Substitutions in a minibinder against a response regulator

The binder covers a mostly helical surface of its target, a response regulator, where exposed isoleucines and a tyrosine lie among several glutamates. It is a 73-residue minibinder that meets this surface mainly with its first two helices. All structures and binding effects described here are computed estimates that experiments would have to confirm.

Target sequence: MPYRVLIVEDEIIVATEIEYVIEEMGYESVGIAADQKSALAHATQADIALVDLNLRDGPTGINIGKILAQTHGVTVAFLTANPSQLGDGVAGALGVMPKPATERDIRELMEYAAARRRAADARPPRRLRAFSSNDASLA

Starting binder sequence: MTFEEKMTALMAKLATHMKENGITEVDEKAVKDFVRRMVPMRAREAGIPLTEGEISALVEYYYSLHMKIFDAL

Folding the sequences together gives this model.
């Protein structure tokens, strides 16, 4: 069963590029959400989420990522032009990767997210600022 | 999938997502920039060498295709 991926991004061209890449890798797109209401409506259908910070309804991405990771057990990575807004990180999320991201960047991020869901040994991509996670030490 | 099949599917996916997200006016520069990123990558995957002139012609072609699909939805 392929992992189900939620894309939280209000720029539709960017979201389409990401969706293309994850589908080419064999993952299932749950959908593209441009705001918090839409993102959370998909929460129970997602295994992995790629989350931008600034969305159609404002800077709601941090809260979306927190809820997805901490309440729904979704594997969350942030993908944003403003990575410094995450400070030291979000508990339960994997990390943050700056935009723009290449197709290779997205592939490496997805491989890492999938490995972390399977509790497999994996190194984070160079472009991912990994948050301090005791889960990596337990692998 | 061939280069042409991948590019056609990608333009159709973009047009569909734009309509679903309530976009009524397409930003020509943004779509052409997207196509200019995608064409060389998809051609490289297919082993098709392209000149800069060929890339520019394909950008115009796939933008036109995008607009035909978008207007028909």
């Amino acid at each position: 069963m392929p992992y189900r991926v939620l894309i939280v991004e209000d720029e539709i061209i960017v979201a389409t590029e990401i969706e293309y890449v994850i589908e080419e890798m064999g993952y299932e797109s749950v959908g593209i959400a441009a705001d918090q209401k839409s993102a959370l409506a998909h929460a129970t259908q997602a295994d992995i989420a790629l989350v931008d910070l600034n969305l159609r309804d404002g800077p709601t991405g941090i809260n979306i990522g927190k809820i997805l990771a901490q309440t729904h057990g979704v594997t969350v990575a942030f993908l944003t032009a403003n990575p410094s807004q995450l400070g030291d990180g979000v508990a339960g999320a994997l990390g943050v990767m700056p935009k723009p991201a290449t197709e290779r960047d997205i592939r490496e991020l997805m491989e890492y997210a999938a490995a972390r869901r399977r509790a497999a040994d994996a190194r984070p991509p160079r472009r991912l600022r990994a948050f301090s996670s005791n889960d990596a030490s337990l692998a | 999938m061939t280069f042409e099949e991948k590019m056609t599917a990608l333009m159709a996916k973009l047009a569909t997502h734009m309509k679903e997200n309530g976009i009524t006016e397409v930003d020509e520069k943004a779509v052409k920039d997207f196509v200019r990123r995608m064409v060389p990558m998809r051609a490289r995957e297919a082993g098709i060498p392209l000149t800069e002139g060929e890339i520019s012609a394909l950008v115009e072609y796939y933008y036109s295709l995008h607009m035909k699909i978008f207007d028909a939805l």

Each candidate is made from the incumbent, the best design so far, and compared with it.

1. The first candidate changes methionine 18 to glutamine and phenylalanine 34 to arginine. Met18, in the binder's first helix, lies against target Ile12 and Ile13, while Phe34, in the second, rests on target Ile13 and Glu17. The modelled interface deteriorates sharply. No reliable bound arrangement emerges, so there are no new contacts to read. Both substitutions bring polar groups to exposed isoleucines, which probably spoils a hydrophobic patch.

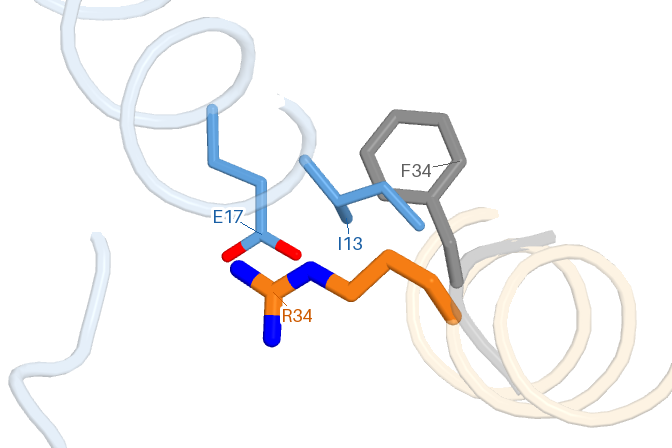
Phenylalanine 34 to arginine near target Ile13 and Glu17, with the variant laid onto the earlier design's pose and the old side chain in gray, the new one in orange and target residues in blue. Here and below, any dashes link polar atoms that lie close in one sampled model; the text follows the consensus of the predictions, so the two can differ.

2. Histidine 17 goes to phenylalanine and valine 31 to tryptophan. The binder's His17 sits against target Ile12, Thr16 and Ile32 and hydrogen bonds to Glu19; Val31, in the second helix, only grazes target Ile13. This is a much poorer predicted binder, and its placement on the target is uncertain. Phenylalanine cannot supply the hydrogen bond, and tryptophan may be too large for the space that valine occupied.

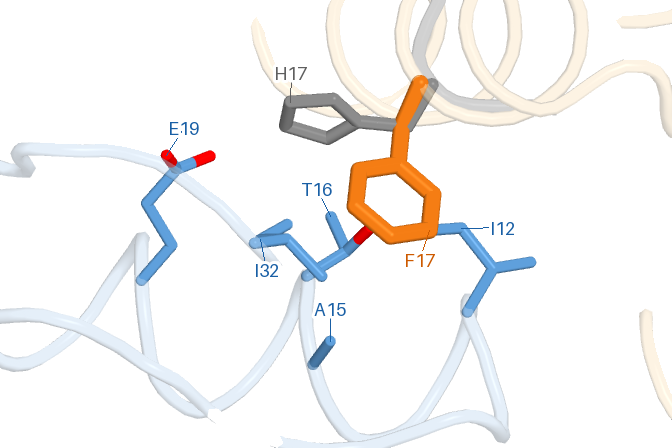
Histidine 17 to phenylalanine, overlaid on the earlier design's pose, with target Ile12, Ala15, Thr16, Glu19 and Ile32.

3. Next come leucine 10 to asparagine and alanine 30 to phenylalanine. Leu10 leans from the first helix onto target Tyr20, and Ala30, in the second, is just within reach of target Ile13. The pair is predicted to be severely damaging, leaving no dependable pose. Asparagine is a poor replacement for leucine against an aromatic ring, and phenylalanine could crowd its neighbours; either might be responsible.

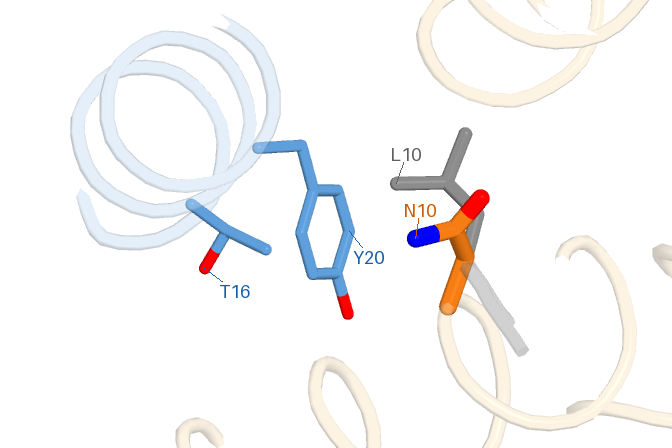
Leucine 10 to asparagine, shown with target Thr16 and Tyr20.

4. This candidate takes lysine 13 to arginine and asparagine 21 to histidine, both in the first helix. Lys13 touches target Thr16 and forms salt bridges with Glu19 and Glu23, while Asn21 skims target Ile12, Ala34 and Arg56. Predicted binding is improved, and the candidate becomes the incumbent with both substitutions. Arg13 keeps the salt bridges but leaves Thr16. His21 settles against target Ile12 and Ile32 and hydrogen bonds to the Ile32 backbone, while the binder's His17 and Met18 lose touch with Ile12. A ring that can both pack and hydrogen bond plausibly suits this edge of the site, although the arginine may share the credit.

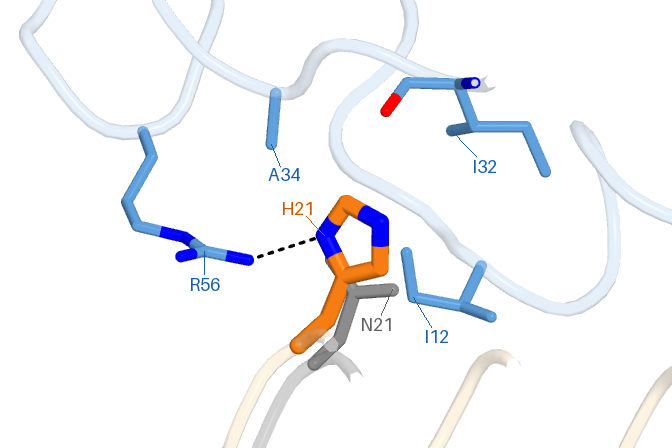
Asparagine 21 to histidine among target Ile12, Ile32, Ala34 and Arg56.

5. In the second helix, phenylalanine 34 becomes glutamate and arginine 42 becomes lysine. Phe34 covers target Ile13 and Glu17. Arg42 lies along target Tyr20, hydrogen bonds to it and pairs with Glu103. The candidate underperforms badly in silico and cannot be placed with confidence. Lysine at least preserves the charge, so the likelier culprit is the glutamate, which would put a carboxylate beside an isoleucine and another acid.

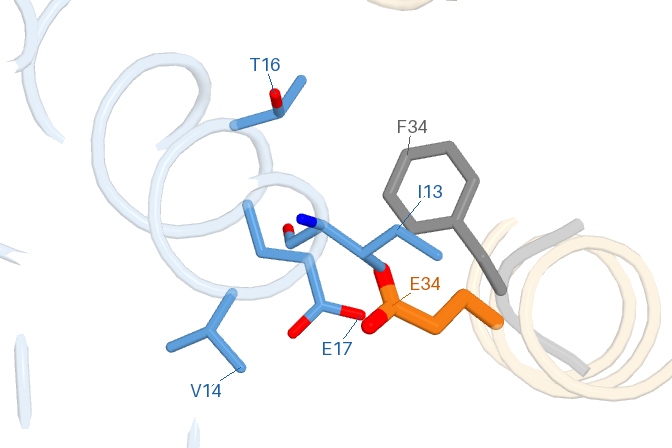
Phenylalanine 34 to glutamate, overlaid on the earlier design's pose, with target Ile13, Val14, Thr16 and Glu17.

6. Lysine 6 to asparagine is combined with phenylalanine 34 to isoleucine. Lys6, early in the first helix, forms a salt bridge with target Glu24, and Phe34 rests on target Ile13 and Glu17. Predicted binding is greatly reduced. Asn6 loses the bridge and merely brushes target Tyr20, whereas Ile34 keeps the phenylalanine's partners. The missing charge pair is the visible loss, but a smaller, beta-branched residue at 34 may also fit less well.

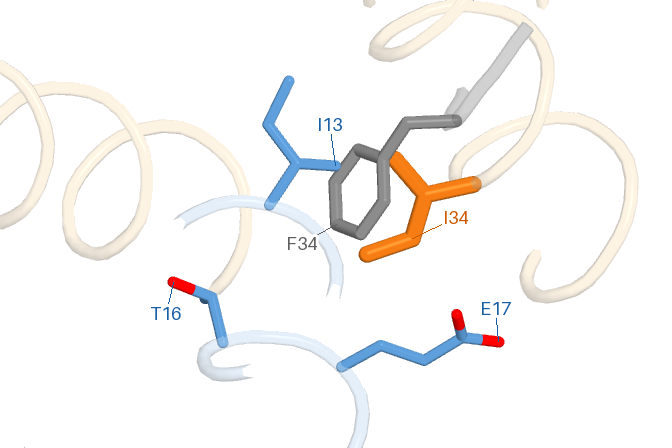
Phenylalanine 34 to isoleucine beside target Ile13, Thr16 and Glu17.

7. Here leucine 14 changes to tryptophan and methionine 38 to isoleucine. Leu14, in the first helix, contacts target Ile13 and Thr16; Met38, in the second, contacts target Tyr20. The result is a far poorer predicted binder with no trustworthy pose. Both positions stay hydrophobic, which suggests a problem of shape: the indole may not fit, or isoleucine may lack methionine's reach.

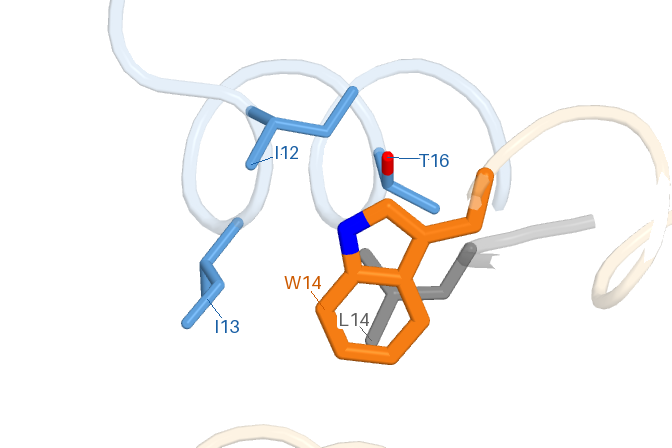
Leucine 14 to tryptophan, shown with target Ile12, Ile13 and Thr16.

8. Leucine 14 to valine and phenylalanine 34 to leucine alter residues that both bear on target Ile13, with Leu14 also touching target Thr16 and Phe34 target Glu17. The modelled interface deteriorates. Val14 holds Thr16 but no longer reaches Ile13, Leu34 keeps the old partners, and the binder's Arg13 picks up Thr16. Shrinking both side chains probably leaves the target's isoleucine less well covered.

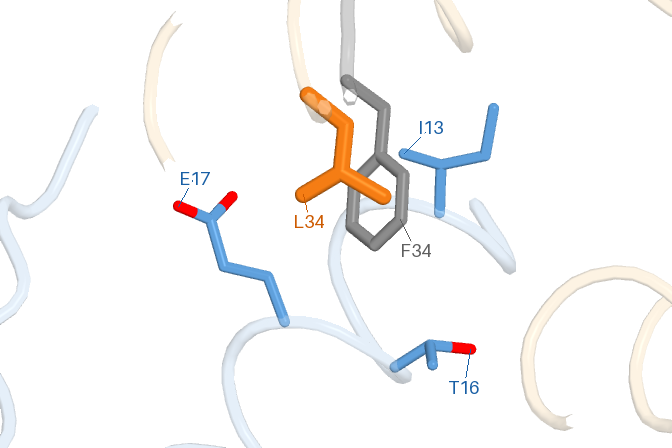
Phenylalanine 34 to leucine next to target Ile13, Thr16 and Glu17.

9. Arginine 13 is changed to glutamate and methionine 41 to phenylalanine. The binder's Arg13 bridges to target Glu19 and Glu23, and Met41, in the second helix, lies against target Glu103. These substitutions are predicted to be very damaging. Phe41 still touches Glu103, but Glu13 loses the bridges and sits close to the like charge of Glu19. Repulsion in place of attraction is the simplest reading, though the phenylalanine is not tested alone.

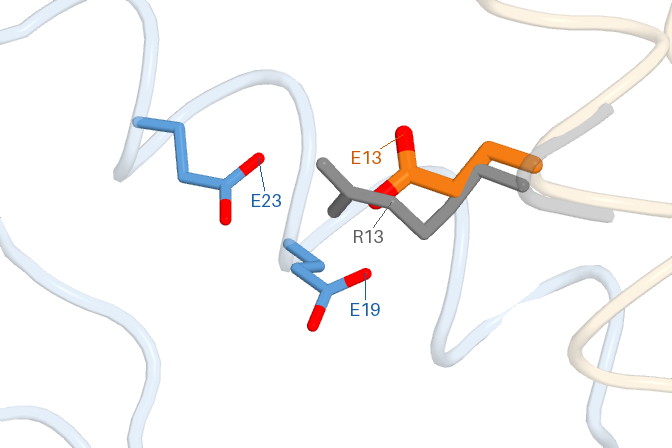
Arginine 13 to glutamate, shown with target Glu19 and Glu23.

10. Arginine 13 to glutamate now accompanies histidine 17 to tyrosine. Both original residues engage target Glu19, with Arg13 also pairing with target Glu23 and His17 lying on target Thr16 and Ile32. Predicted binding is drastically reduced, and the model finds no convincing pose. The reversed charge is again suspect, and the longer tyrosine may be unable to reproduce the histidine's hydrogen bond.

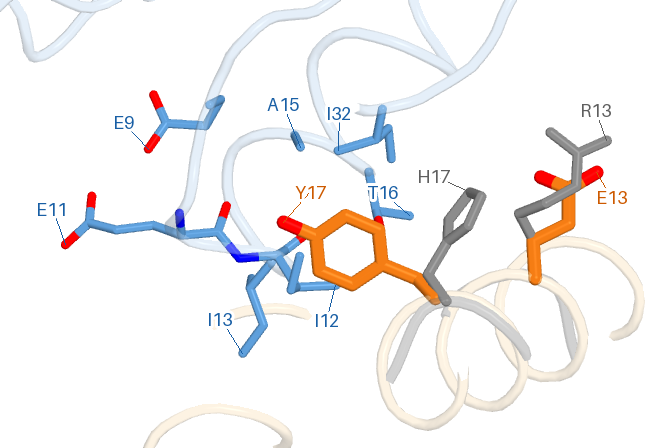
Histidine 17 to tyrosine and arginine 13 to glutamate, overlaid on the earlier design's pose, with target Glu9, Glu11, Ile12, Ile13, Ala15, Thr16 and Ile32.

11. This candidate has arginine 13 to isoleucine and glutamate 45 to arginine. Arg13 pairs with target Glu19 and Glu23, while Glu45, in the second helix, sits near the like charge of target Glu103. The combination is predicted to be tolerated, scarcely differing from the incumbent, which stays. Ile13 in the binder only grazes target Thr16 and Glu19, and Arg45 lies near another positive residue, target Arg107. The binder's Arg42 switches from target Glu103 to Glu24, Met41 gains target Tyr20, His17 regains target Ile12, and His21 loses its hydrogen bond to the target's Ile32 backbone. The bridges from position 13 are evidently dispensable in this setting, perhaps because removing the repulsion at 45 offsets their loss.

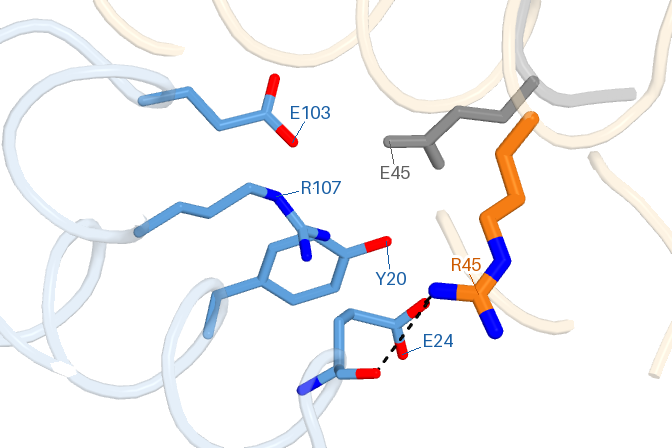
Glutamate 45 to arginine, shown with target Tyr20, Glu24, Glu103 and Arg107.

12. Arginine 42 goes to glutamine and glutamate 45 to aspartate. Arg42 engages target Tyr20 and Glu103, and Glu45 is also close to Glu103. The candidate underperforms by a wide margin in silico, without a credible bound arrangement. It removes a positive charge while keeping a negative one, which probably leaves this end of the helix poorly matched to the target's glutamates.

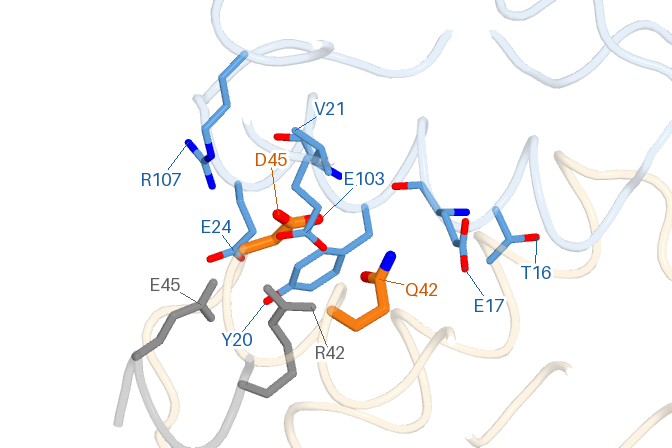
Glutamate 45 to aspartate and arginine 42 to glutamine, overlaid on the earlier design's pose, with target Thr16, Glu17, Tyr20, Val21, Glu24, Glu103 and Arg107.

13. Lysine 6 becomes phenylalanine and alanine 30 becomes valine. Lys6 pairs with target Glu24, and Ala30 has only a glancing contact with target Ile13. The modelled interface deteriorates severely. Val30 now packs against target Ile13 and Phe6 against target Tyr20, but the binder's Leu10 and Arg42 both lose that tyrosine. New contacts from binder Met41 to Tyr20, Phe34 to target Thr16 and Arg42 to Glu24 do not compensate. The added ring seems to displace useful partners of the tyrosine, and as in candidate 6 the lysine's salt bridge is gone.

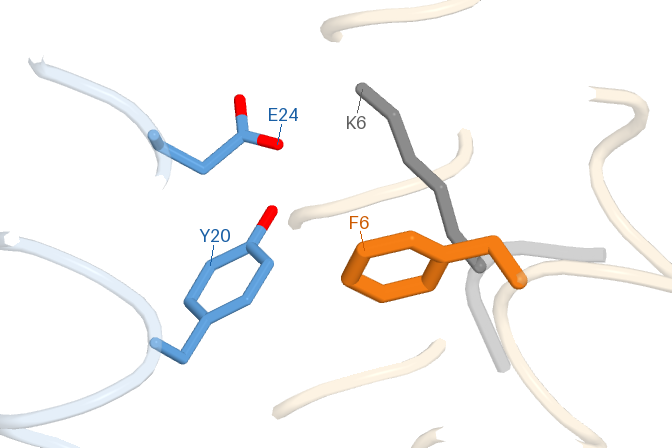
Lysine 6 to phenylalanine, shown with target Tyr20 and Glu24.

14. Phenylalanine 34 to tyrosine is paired with glutamate 45 to arginine. Phe34 lies on target Ile13 and Glu17, and Glu45 is near target Glu103. This is a much poorer predicted binder. Yet Tyr34 keeps the same partners, and Arg45 bridges to Glu103, albeit near target Arg107. The binder's His17 and Met18 also regain target Ile12, and Arg42 gains target Glu24. These contacts do not explain the result. Since Arg45 was tolerated in candidate 11, suspicion falls on the hydroxyl at 34, which may be costly to bury.

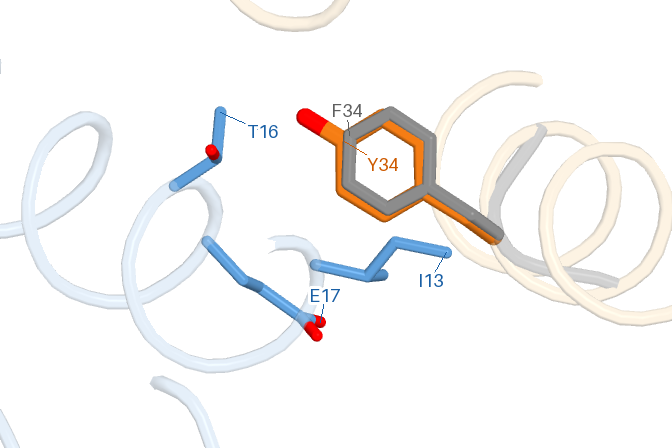
Phenylalanine 34 to tyrosine beside target Ile13, Thr16 and Glu17.

15. Arginine 42 to isoleucine comes with glutamate 45 to arginine. Arg42 packs against and hydrogen bonds to target Tyr20 and bridges to target Glu103, the acid that Glu45 also approaches. The candidate outperforms the incumbent in silico and replaces it, carrying both substitutions forward. Ile42 keeps only the packing on Tyr20. Arg45 takes over the bridge to Glu103 and lies against target Arg107 despite their shared charge, while the binder's Met41 gains target Tyr20 and Val21. The gain plausibly comes from a division of labour, with hydrophobic residues covering the tyrosine and the positive charge moved a turn along the helix, but neither substitution is isolated.

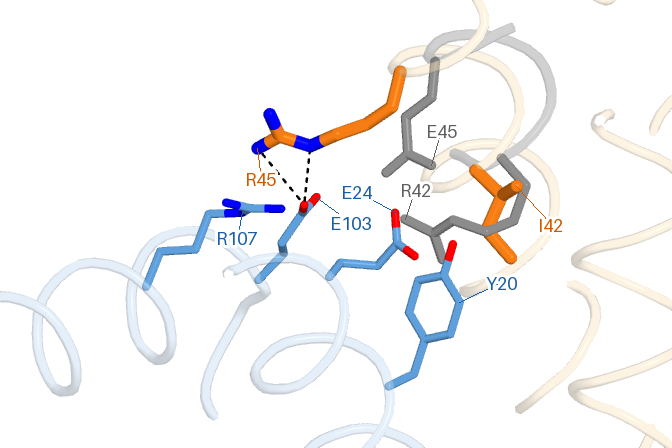
Glutamate 45 to arginine and arginine 42 to isoleucine, with target Tyr20, Glu24, Glu103 and Arg107.

16. Leucine 14 changes to isoleucine and methionine 18 to leucine. Both original residues touch target Ile13, and Leu14 also touches target Thr16. Predicted binding is strongly reduced. Ile14 keeps Ile13 but loses Thr16, and Leu18 makes no persistent contact with the target. Conservative as they look, these substitutions change branching and reach, which appear to matter on this patch.

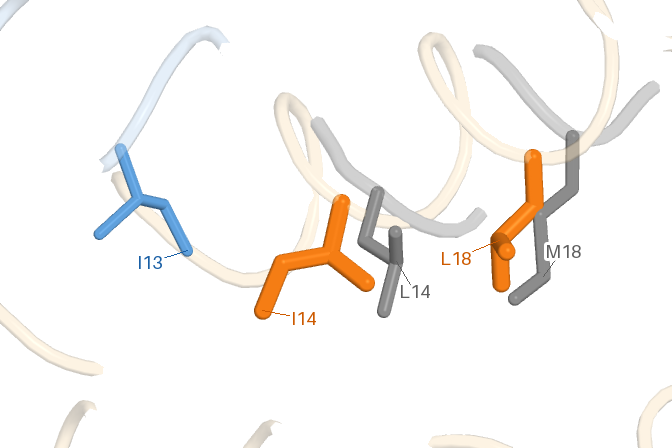
Leucine 14 to isoleucine and methionine 18 to leucine near target Ile13, with the old binder laid onto the new pose.

The best design is candidate 15, which carries lysine 13 to arginine, asparagine 21 to histidine, arginine 42 to isoleucine and glutamate 45 to arginine. It is a far better predicted binder than the starting design, and its interface is modelled with confidence.

Final binder sequence: MTFEEKMTALMARLATHMKEHGITEVDEKAVKDFVRRMVPMIARRAGIPLTEGEISALVEYYYSLHMKIFDAL

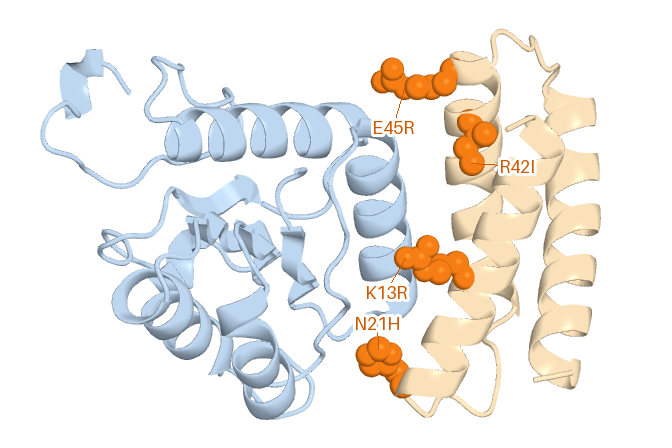
The whole final complex, with the target in pale blue, the binder in pale orange and the side chains that differ from the start as orange spheres.

The predictions favor closely fitted hydrophobic side chains over the target's Ile13 and Tyr20. Binder Leu14, Met18 and Phe34 cover the isoleucine, and Leu10, Met38, Met41 and Ile42 cover the tyrosine. Beside them, histidines at binder positions 17 and 21 combine packing with hydrogen bonds to target Glu19 and the Ile32 backbone, respectively, and binder Ile23 rests on target Ile12.

Around this core, the predictions favor positive charges facing the target's acids: binder Lys6 for Glu24, Arg37 for Glu17, Arg44 and Arg45 for Glu103, and Arg13 for Glu19 and Glu23, although that last position can accept isoleucine alongside Arg45. They argue against an acid at binder position 13, the loss of Lys6, larger rings at 17, and polar, bulkier or reshaped residues in the hydrophobic cluster around target Ile13, where every replacement of Phe34 belongs to a poorer predicted binder. Because the substitutions come in pairs, each preference for a single position remains an inference.